# Recognition of a DUF4258 protein by a nanobody

The target is a DUF4258 domain-containing protein from Terriglobia. Its site centres on a loop and the strands on either side, which display a mixture of charged, aliphatic and aromatic side chains.

Target sequence: MNRRLSKQEAQKLLRYCAENGVVEPHPHFLSALRDDGLDLLDAMPVLKSGIVYDEPEFDVRFRQWRYKVEGKESGGRWLMIVFTFRADDETLLITAYLKAAGGRRG

Starting nanobody: QVQLVESGGGLVQAGGSLRLSCAASGSSVIIENMGWYRQAPGKQRDFLAVIDYEGDPIYADSVKGRFTISRDNAKNTAYLQMNSLKVEDTAVYYCAAVPEEDPDKPYWGQGTQVTVSS

In silico complex, binder last:
């Protein structure tokens, strides 16, 4: 699927994918988590309860709209997850990184 | 390694047409994806179109039907044909390219100004 979603649509669809659909972690995403001592289970709270603050960006490398969600991982640190949608019920997790505290944007 | 040079920008009246070119120079590399973006003053950069090596395009909804992307692989050049131009199309237009050998970081041109007058 290659339609640009709003921030609110992307946030809602991500939660749906995490609760009722397919979550596909890219190997790079898993590697990025391991580098920070995390695994996919640590990231699940961010998928289910995180907030999409940033506008989507089109990634010319992969010809896809990409989104960012952020929130606290299971250990309490702020985690940013970059993701896209392969279908209306399937998300692909591309990469992740830890954020410094107080990272809300206004 | 790869340098992108946009050309074809300028001043045009509303309803007119322009054709932009983006030539990759410096090295003889295969370019996987070539795309066009634009940025108007005070606005975020907008995606317009991308085309892969096989010539398969994707367009932003805002320009579908008015703009056509194409490419000439022998020249490592992408084109953006812009028809039915509107004042709101006024922006700096940027080319992006992803070489096969360095797929993680796109290269960007310096941009070409397009100004549409009423």
């Amino acid at each position: 699927m290659n339609r640009r979603l709003s921030k609110q649509e992307a946030q809602k669809l991500l939660r749906y994918c995490a609760e009722n659909g397919v979550v596909e972690p890219h190997p790079h995403f898993l590697s990025a988590l391991r580098d920070d001592g995390l695994d996919l289970l640590d990231a699940m709270p961010v998928l289910k309860s995180g907030i999409v603050y940033d506008e989507p960006e089109f990634d010319v490398r992969f010809r896809q709209w990409r989104y960012k969600v952020e929130g606290k991982e299971s250990g309490g640190r702020w985690l940013m997850i970059v993701f896209t949608f392969r279908a209306d019920d399937e998300t692909l997790l591309i990469t992740a990184y830890l954020k410094a505290a107080g990272g809300r944007r206004g | 390694q790869v340098q992108l040079v946009e050309s074809g920008g300028g001043l045009v009246q509303a309803g007119g047409s322009l054709r932009l070119s983006c030539a990759a120079s410096g090295s003889s590399v295969i370019i996987e994806n070539m795309g066009w973006y634009r940025q108007a003053p005070g606005k975020q950069r907008d995606f317009l179109a991308v085309i892969d090596y096989e010539g398969d395009p994707i367009y932003a909804d805002s320009v579908k039907g008015r703009f056509t992307i194409s490419r000439d692989n022998a020249k490592n050049t992408a084109y953006l044909q812009m028809n039915s131009l509107k004042v709101e199309d006024t922006a700096v237009y940027y080319c992006a390219a992803v070489p096969e050998e360095d797929p993680d970081k796109p290269y960007w041109g310096q941009g070409t100004q397009v100004t549409v007058s009423s």

All structures and outcomes here are computed, and none is confirmed by experiment. Numbering runs sequentially along each chain, without an antibody scheme. Every swap is made in the binder, on the best design so far, called the incumbent.

At the start, the binder's N33 and Y37 hydrogen-bond to the target backbone, and its F47 and V50 rest against target F58. Binder D52, D56 and I58 gather around target R63, with D56 forming a salt bridge, while CDR3 meets target V60 and R61.

## CDR3 and target R61

Trial 1 makes the CDR3 swaps E100R, D104F and P106E. E100 has no stable partner, D104 shares a backbone hydrogen bond with target R61, and P106 lies against target V60 and R61. Under these swaps, predicted affinity hardly moves, and the starting design stays. F104 reaches target H26, H28, R61, F62 and I94, but E106 sits near the like-charged target D59, and binder N33 loses a hydrogen bond. Gains and costs may cancel.

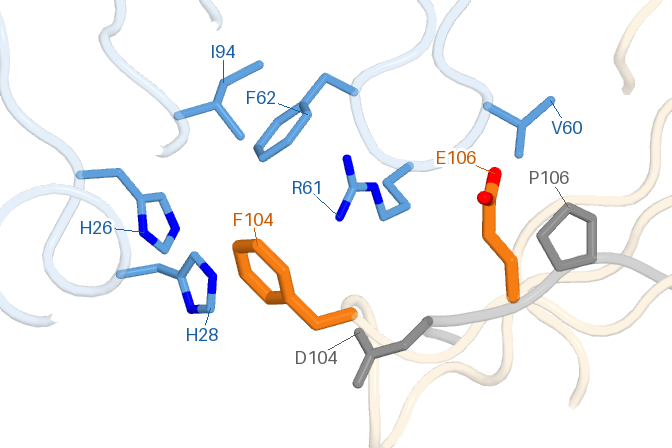
D104F and P106E near target H26, H28, V60, R61, F62 and I94, with old side chains gray, new ones orange and target residues blue. Throughout, dashed lines are the polar contacts of just the one model drawn; the description keeps to bonds found in a majority of the models.

Trial 2 combines E100R and D104F with P103D, replacing a proline that only grazes target R61. The mutant is classed as affinity-enhancing in the prediction and becomes the incumbent. F104 keeps the backbone bond and settles against target H26, H28, R61 and I94, while binder Y37 gains a hydrogen bond to the backbone of target V60. R100 and D103 make little or no contact, so burial of the ring is a plausible cause, though no swap is isolated.

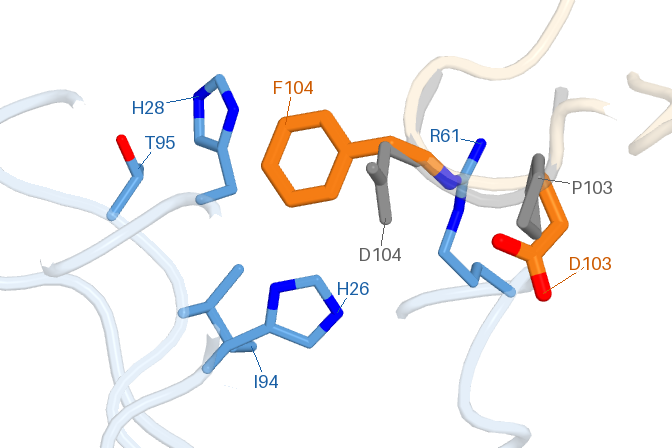
D104F and P103D near target H26, H28, R61, I94 and T95, with the old binder laid onto the new pose.

## The surface facing target F58, V60 and R63

Trial 3 introduces G35I, V50T and P106A. G35 in CDR1 just reaches target V60, V50 in CDR2 contacts target F58 and V60, and P106 now only brushes the target loop. The model indicates greatly impaired binding, and the swaps are dropped. No reliable complex emerges, so the reason is conjecture: isoleucine may crowd target V60, or threonine may put a hydroxyl into a nonpolar contact.

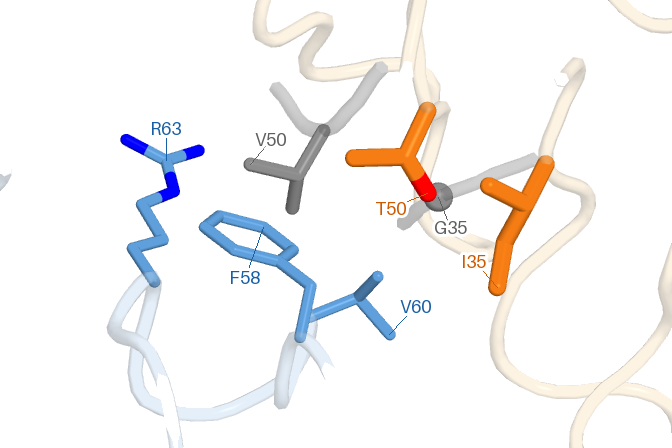
V50T and G35I beside target F58, V60 and R63.

Trial 4 joins D52E to the reversions D103P and F104D. D52 leans on target R63, D103 skims target R61, and F104 covers the patch around target H26 and H28. Versus the incumbent, the variant is predicted to bind far worse, and its placement is uncertain. Losing the ring probably costs something, but the longer acid at 52 may share the blame.

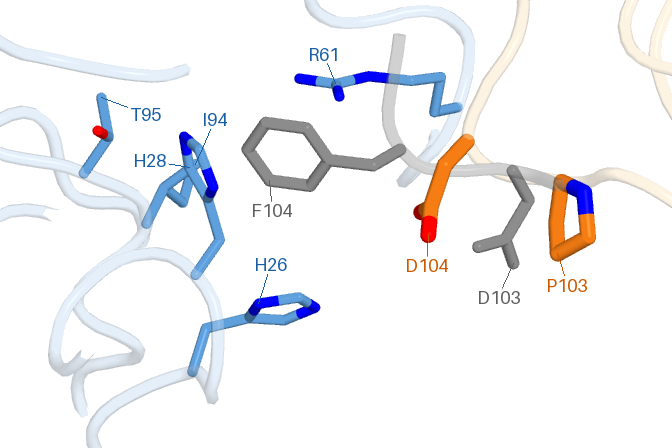
F104D and D103P with target H26, H28, R61, I94 and T95.

Trial 5 pairs N33E with I58N. N33 in CDR1 hydrogen-bonds to the backbone of target V60 and R61, and I58 in CDR2 touches target F58 and R63. With this pair, predicted affinity moves sharply downward, leaving no dependable arrangement of the chains. Glutamate cannot donate hydrogen bonds as the amide does, and asparagine at 58 offers less nonpolar surface; either could matter.

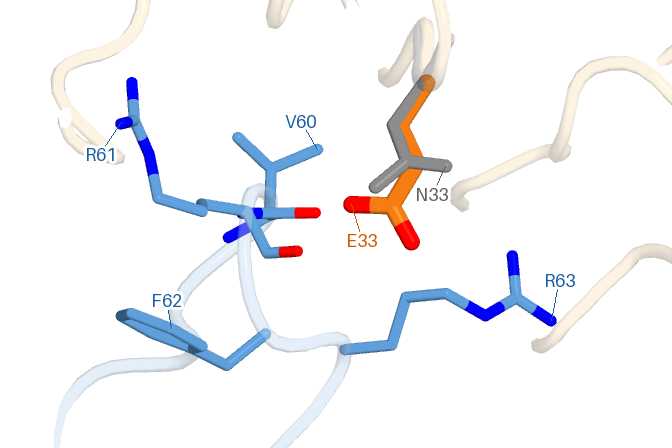
N33E near target V60, R61, F62 and R63, with the variant laid onto the earlier design's pose.

Trial 6 makes D52W, D103Q and P106Q. Of the old residues, only D52 has a substantial contact, with target R63. The computed classification is strongly affinity-reducing, and the binder cannot be placed with confidence. A bulky indole in place of a small acid may suit the arginine poorly, although the glutamines cannot be cleared.

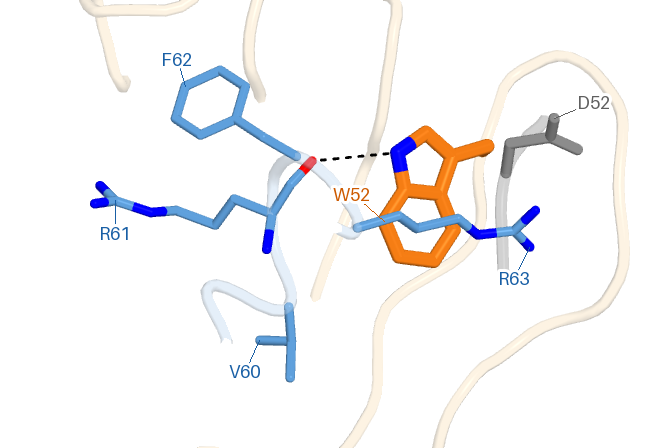
D52W alongside target V60, R61, F62 and R63.

Trial 7 tests G35W and D52E, changing the glycine near target V60 and the aspartate against target R63. Modelled binding is severely impaired, again without a trustworthy pose. Both enlargements of G35 so far accompany large losses, which suggests that space is tight there. D52E, however, also appears in trial 4, so the causes remain entangled.

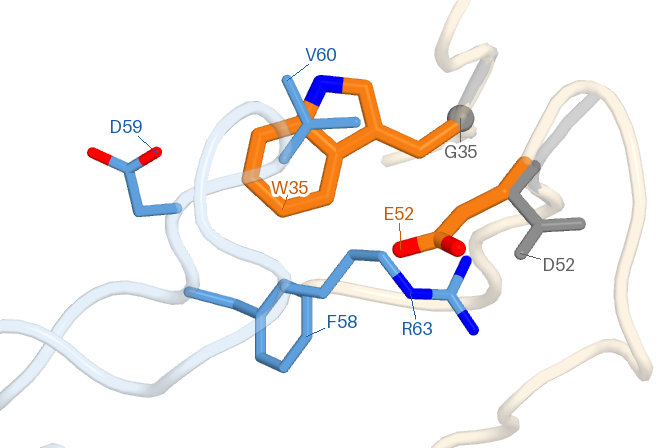
D52E and G35W near target F58, D59, V60 and R63, with the variant laid onto the earlier design's pose.

## CDR1 and CDR3 around the target loop and histidines

Trial 8 brings S28N and P106E. Binder S28 has no lasting target contact, and P106 lightly touches target V60 and R61. Versus the incumbent from trial 2, this design is predicted to bind better, and it takes over. N28 stays unengaged, E106 lies along target R61 despite the nearby target D59, and binder D103 gains a hydrogen bond to target H26. An acid beside the arginine may help, but P106E also belongs to the neutral trial 1, so any benefit may depend on its neighbours.

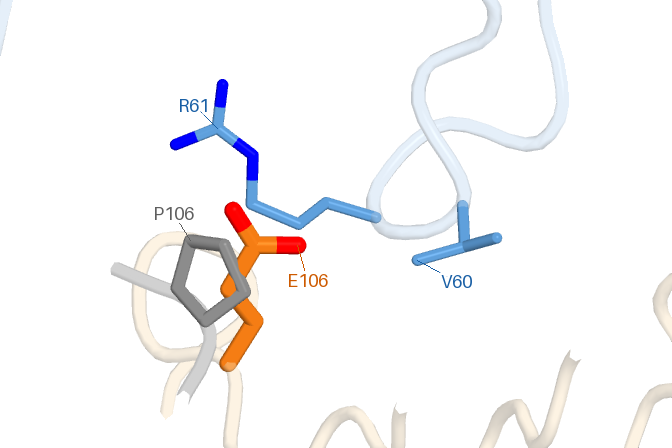
P106E next to target V60 and R61.

Trial 9 combines N33Y and F104L. N33 holds the target loop's backbone, while F104 contacts target H26, H28, R61, F62 and I94. Under these swaps, expected affinity falls steeply, and the complex has no well-defined geometry. Tyrosine is probably too large to reproduce the amide's bonds, and leucine lacks a flat face for the histidine patch; their shares cannot be separated.

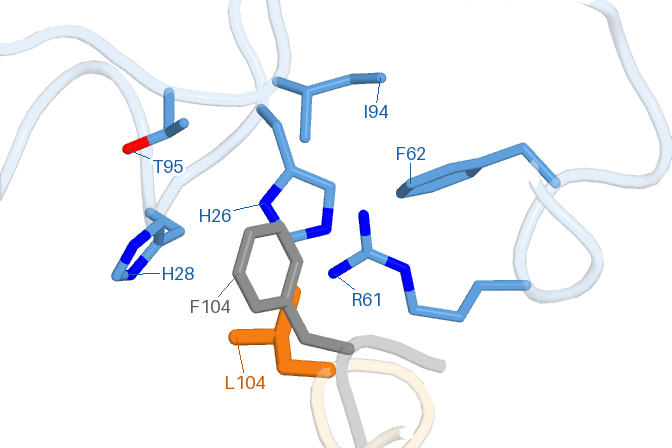
F104L among target H26, H28, R61, F62, I94 and T95.

Trial 10 makes F104E and K105F, replacing the ring on that patch and a lysine that only grazes target R61. The mutant is predicted to be strongly affinity-reducing. E104 hydrogen-bonds to target H28 but gives up the rest of the patch, and F105 finds no steady partner. Binder N33 and D103 also lose hydrogen bonds. A ring at 105 apparently cannot stand in for one at 104.

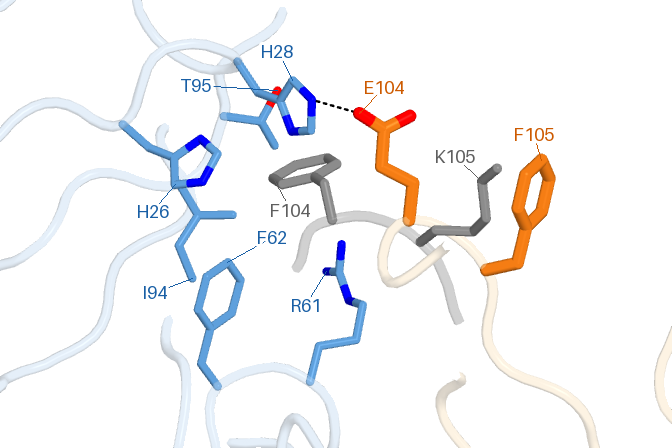
F104E and K105F with target H26, H28, R61, F62, I94 and T95.

Trial 11 introduces V50I, D103N and F104H. V50 touches target F58, V60 and R63, D103 bonds to target H26, and F104 occupies the histidine patch. The model reports greatly impaired binding. I50 keeps the valine's partners, but N103 and H104 merely brush target R61, and binder D52 loses a salt bridge to target R63. Histidine may be too polar or too small to replace phenylalanine here.

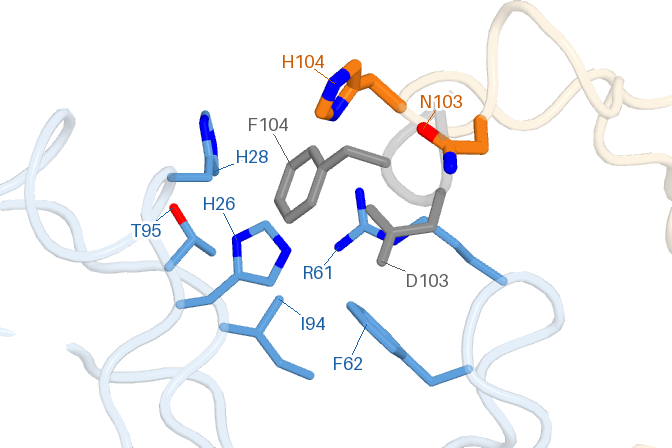
F104H and D103N facing target H26, H28, R61, F62, I94 and T95.

Trial 12 tests N33E alone, replacing the amide that bonds to the backbone of target V60 and R61. Versus the incumbent, the variant is predicted to bind worse. E33 forms a salt bridge with target R63, and binder R45 forms one with target E57, but the backbone bonds from position 33 are gone. The charge pairs seem not to repay the loss of well-aligned hydrogen bonds.

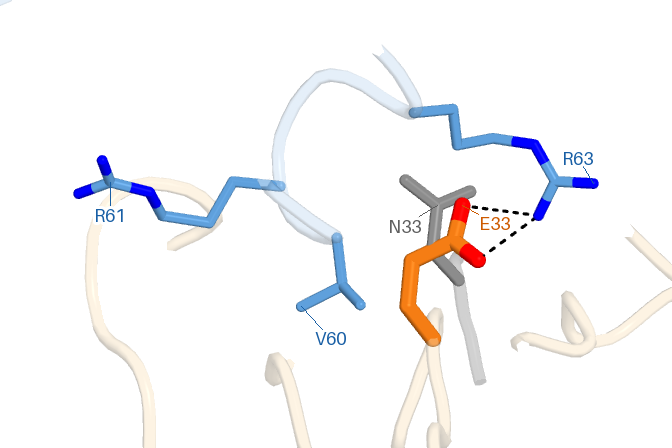
N33E beside target V60, R61 and R63.

Trial 13 makes only D103E, lengthening the acid that hydrogen-bonds to target H26. Under this swap, computed affinity moves downward. E103 keeps that bond and adds contact with target F62, while binder I58 parts from target N2. The contacts do not clearly explain the decline, though a more flexible side chain may cost more to immobilize.

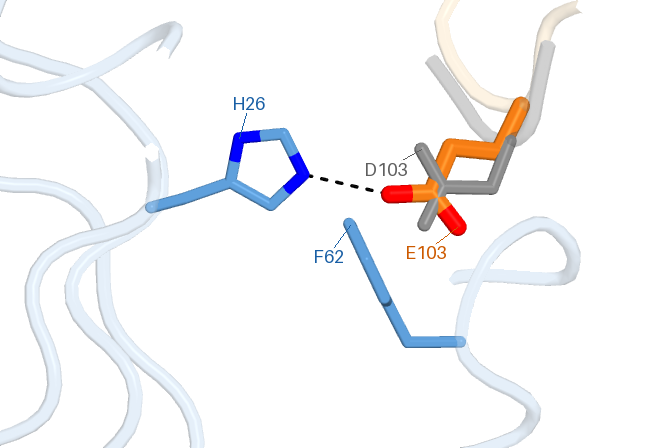
D103E with target H26 and F62.

## The base and tip of CDR3 and their neighbours

Trial 14 combines G35Q, V98I and E106D. G35 sits at the edge of target V60, V98 contacts target V60 and R61, and E106 runs along that arginine. The prediction classes the mutant as strongly affinity-reducing and gives no credible docking. Added bulk at 35 or 98 may obstruct the target loop, or the shorter acid may reach the arginine less well.

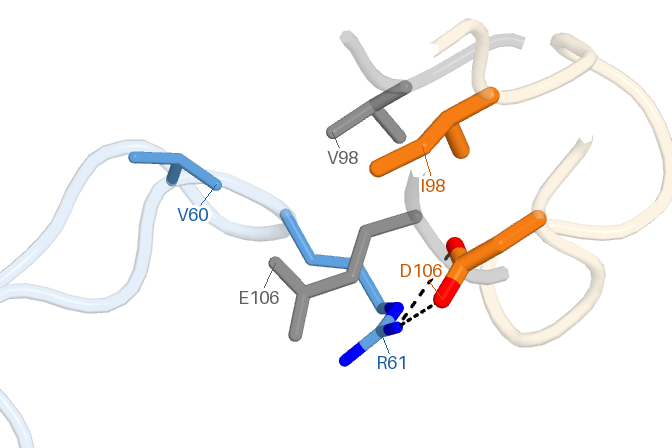
E106D and V98I near target V60 and R61.

Trial 15 exchanges neighbours through D103F and F104D. Beforehand, D103 bonds to target H26 and F104 fills the histidine patch. Modelled binding is essentially unaltered, and the incumbent stays. F103 takes over the ring's contacts with target H26, H28, R61, F62 and I94, including the backbone bond, while D104 hydrogen-bonds to target H28. CDR3 can apparently deliver phenylalanine to the same patch from either position.

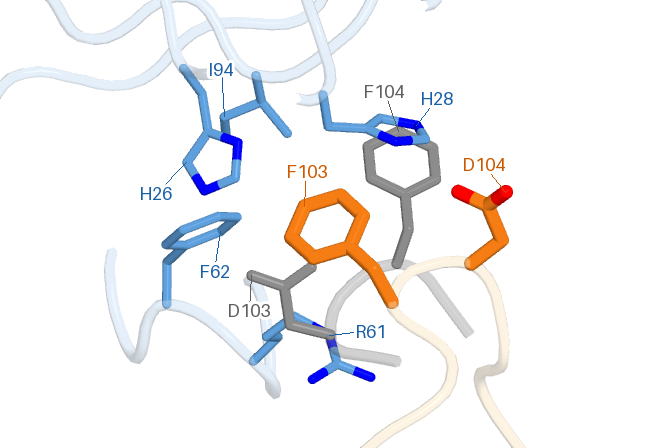
D103F and F104D near target H26, H28, R61, F62 and I94, with the old binder laid onto the new pose.

Trial 16 pairs N33W with V50I. N33 bonds to the target loop's backbone, and V50 meets target F58, V60 and R63. Against the incumbent, predicted binding is far worse, with no settled pose. Since I50 preserves its contacts in trial 11, the bulky tryptophan is the likelier culprit, although it is not tested alone.

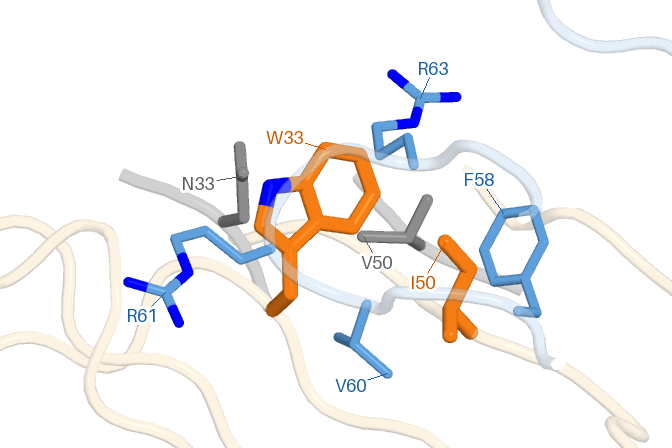
N33W and V50I beside target F58, V60, R61 and R63.

Trial 17 makes P99A, at a CDR3 proline with no persistent target contact. Under this swap, predicted affinity moves upward, and the variant replaces the incumbent from trial 8. A99 also stays off the target, but binder N33, Q44 and F47 gain contact with target V60, E55 and W65, respectively. Binder Y37 and V50 lose packing against target V60, and binder D52 loses its salt bridge. The effect seems indirect, perhaps because removing the proline lets CDR3 settle differently.

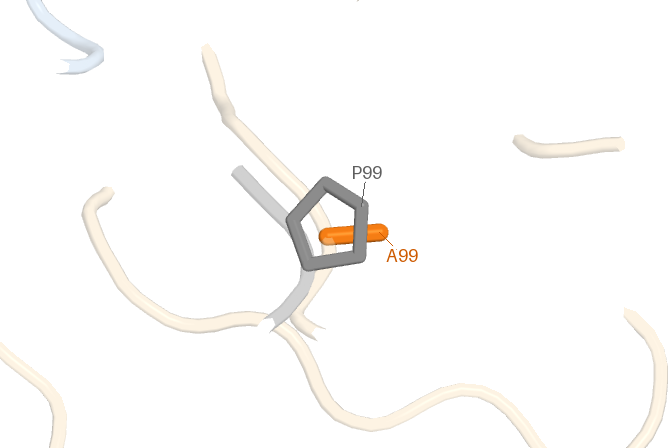
P99A, with no target residue close enough to be drawn.

## The interface as a whole

The best design is that of trial 17, which carries S28N, P99A, E100R, P103D, D104F and P106E. It is predicted to bind far better than the starting nanobody, and its interface is modelled with confidence.

Final sequence: QVQLVESGGGLVQAGGSLRLSCAASGSNVIIENMGWYRQAPGKQRDFLAVIDYEGDPIYADSVKGRFTISRDNAKNTAYLQMNSLKVEDTAVYYCAAVAREDDFKEYWGQGTQVTVSS

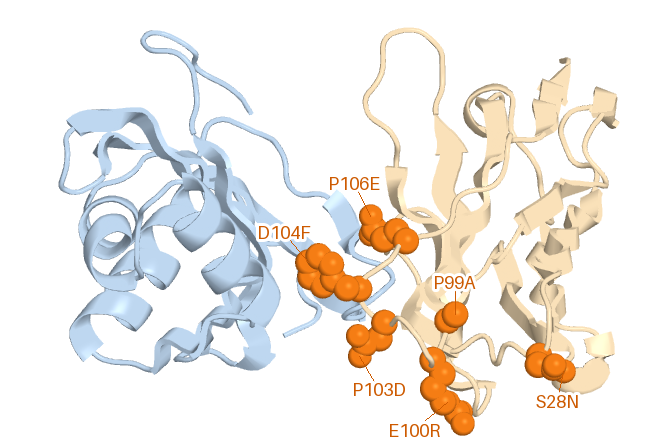
The whole final complex, with the target pale blue, the binder pale orange and side chains that differ from the start as orange spheres.

The predictions favor a phenylalanine against target H26, H28, R61, F62 and I94, supplied from binder position 104 or 103, with an aspartate beside it. They also favor asparagine at binder position 33, which joins binder Y37 in hydrogen-bonding to the target backbone. Nonpolar F47 and V50 on the binder cover target F58. Acids attend the target's arginines: binder D52 and D56 lie at target R63, and binder E106 ends in salt bridges with target R61 and R66, despite the nearby target D59. Away from the contacts, alanine is preferred to proline at binder position 99.

On the binder, the predictions argue most directly against glutamate at 33 or 103, each tested alone. Combined swaps also warn against large aromatics at 33, larger residues at 35 or 52, and leaving the target's histidine patch to leucine, histidine or an acid with no phenylalanine to cover it.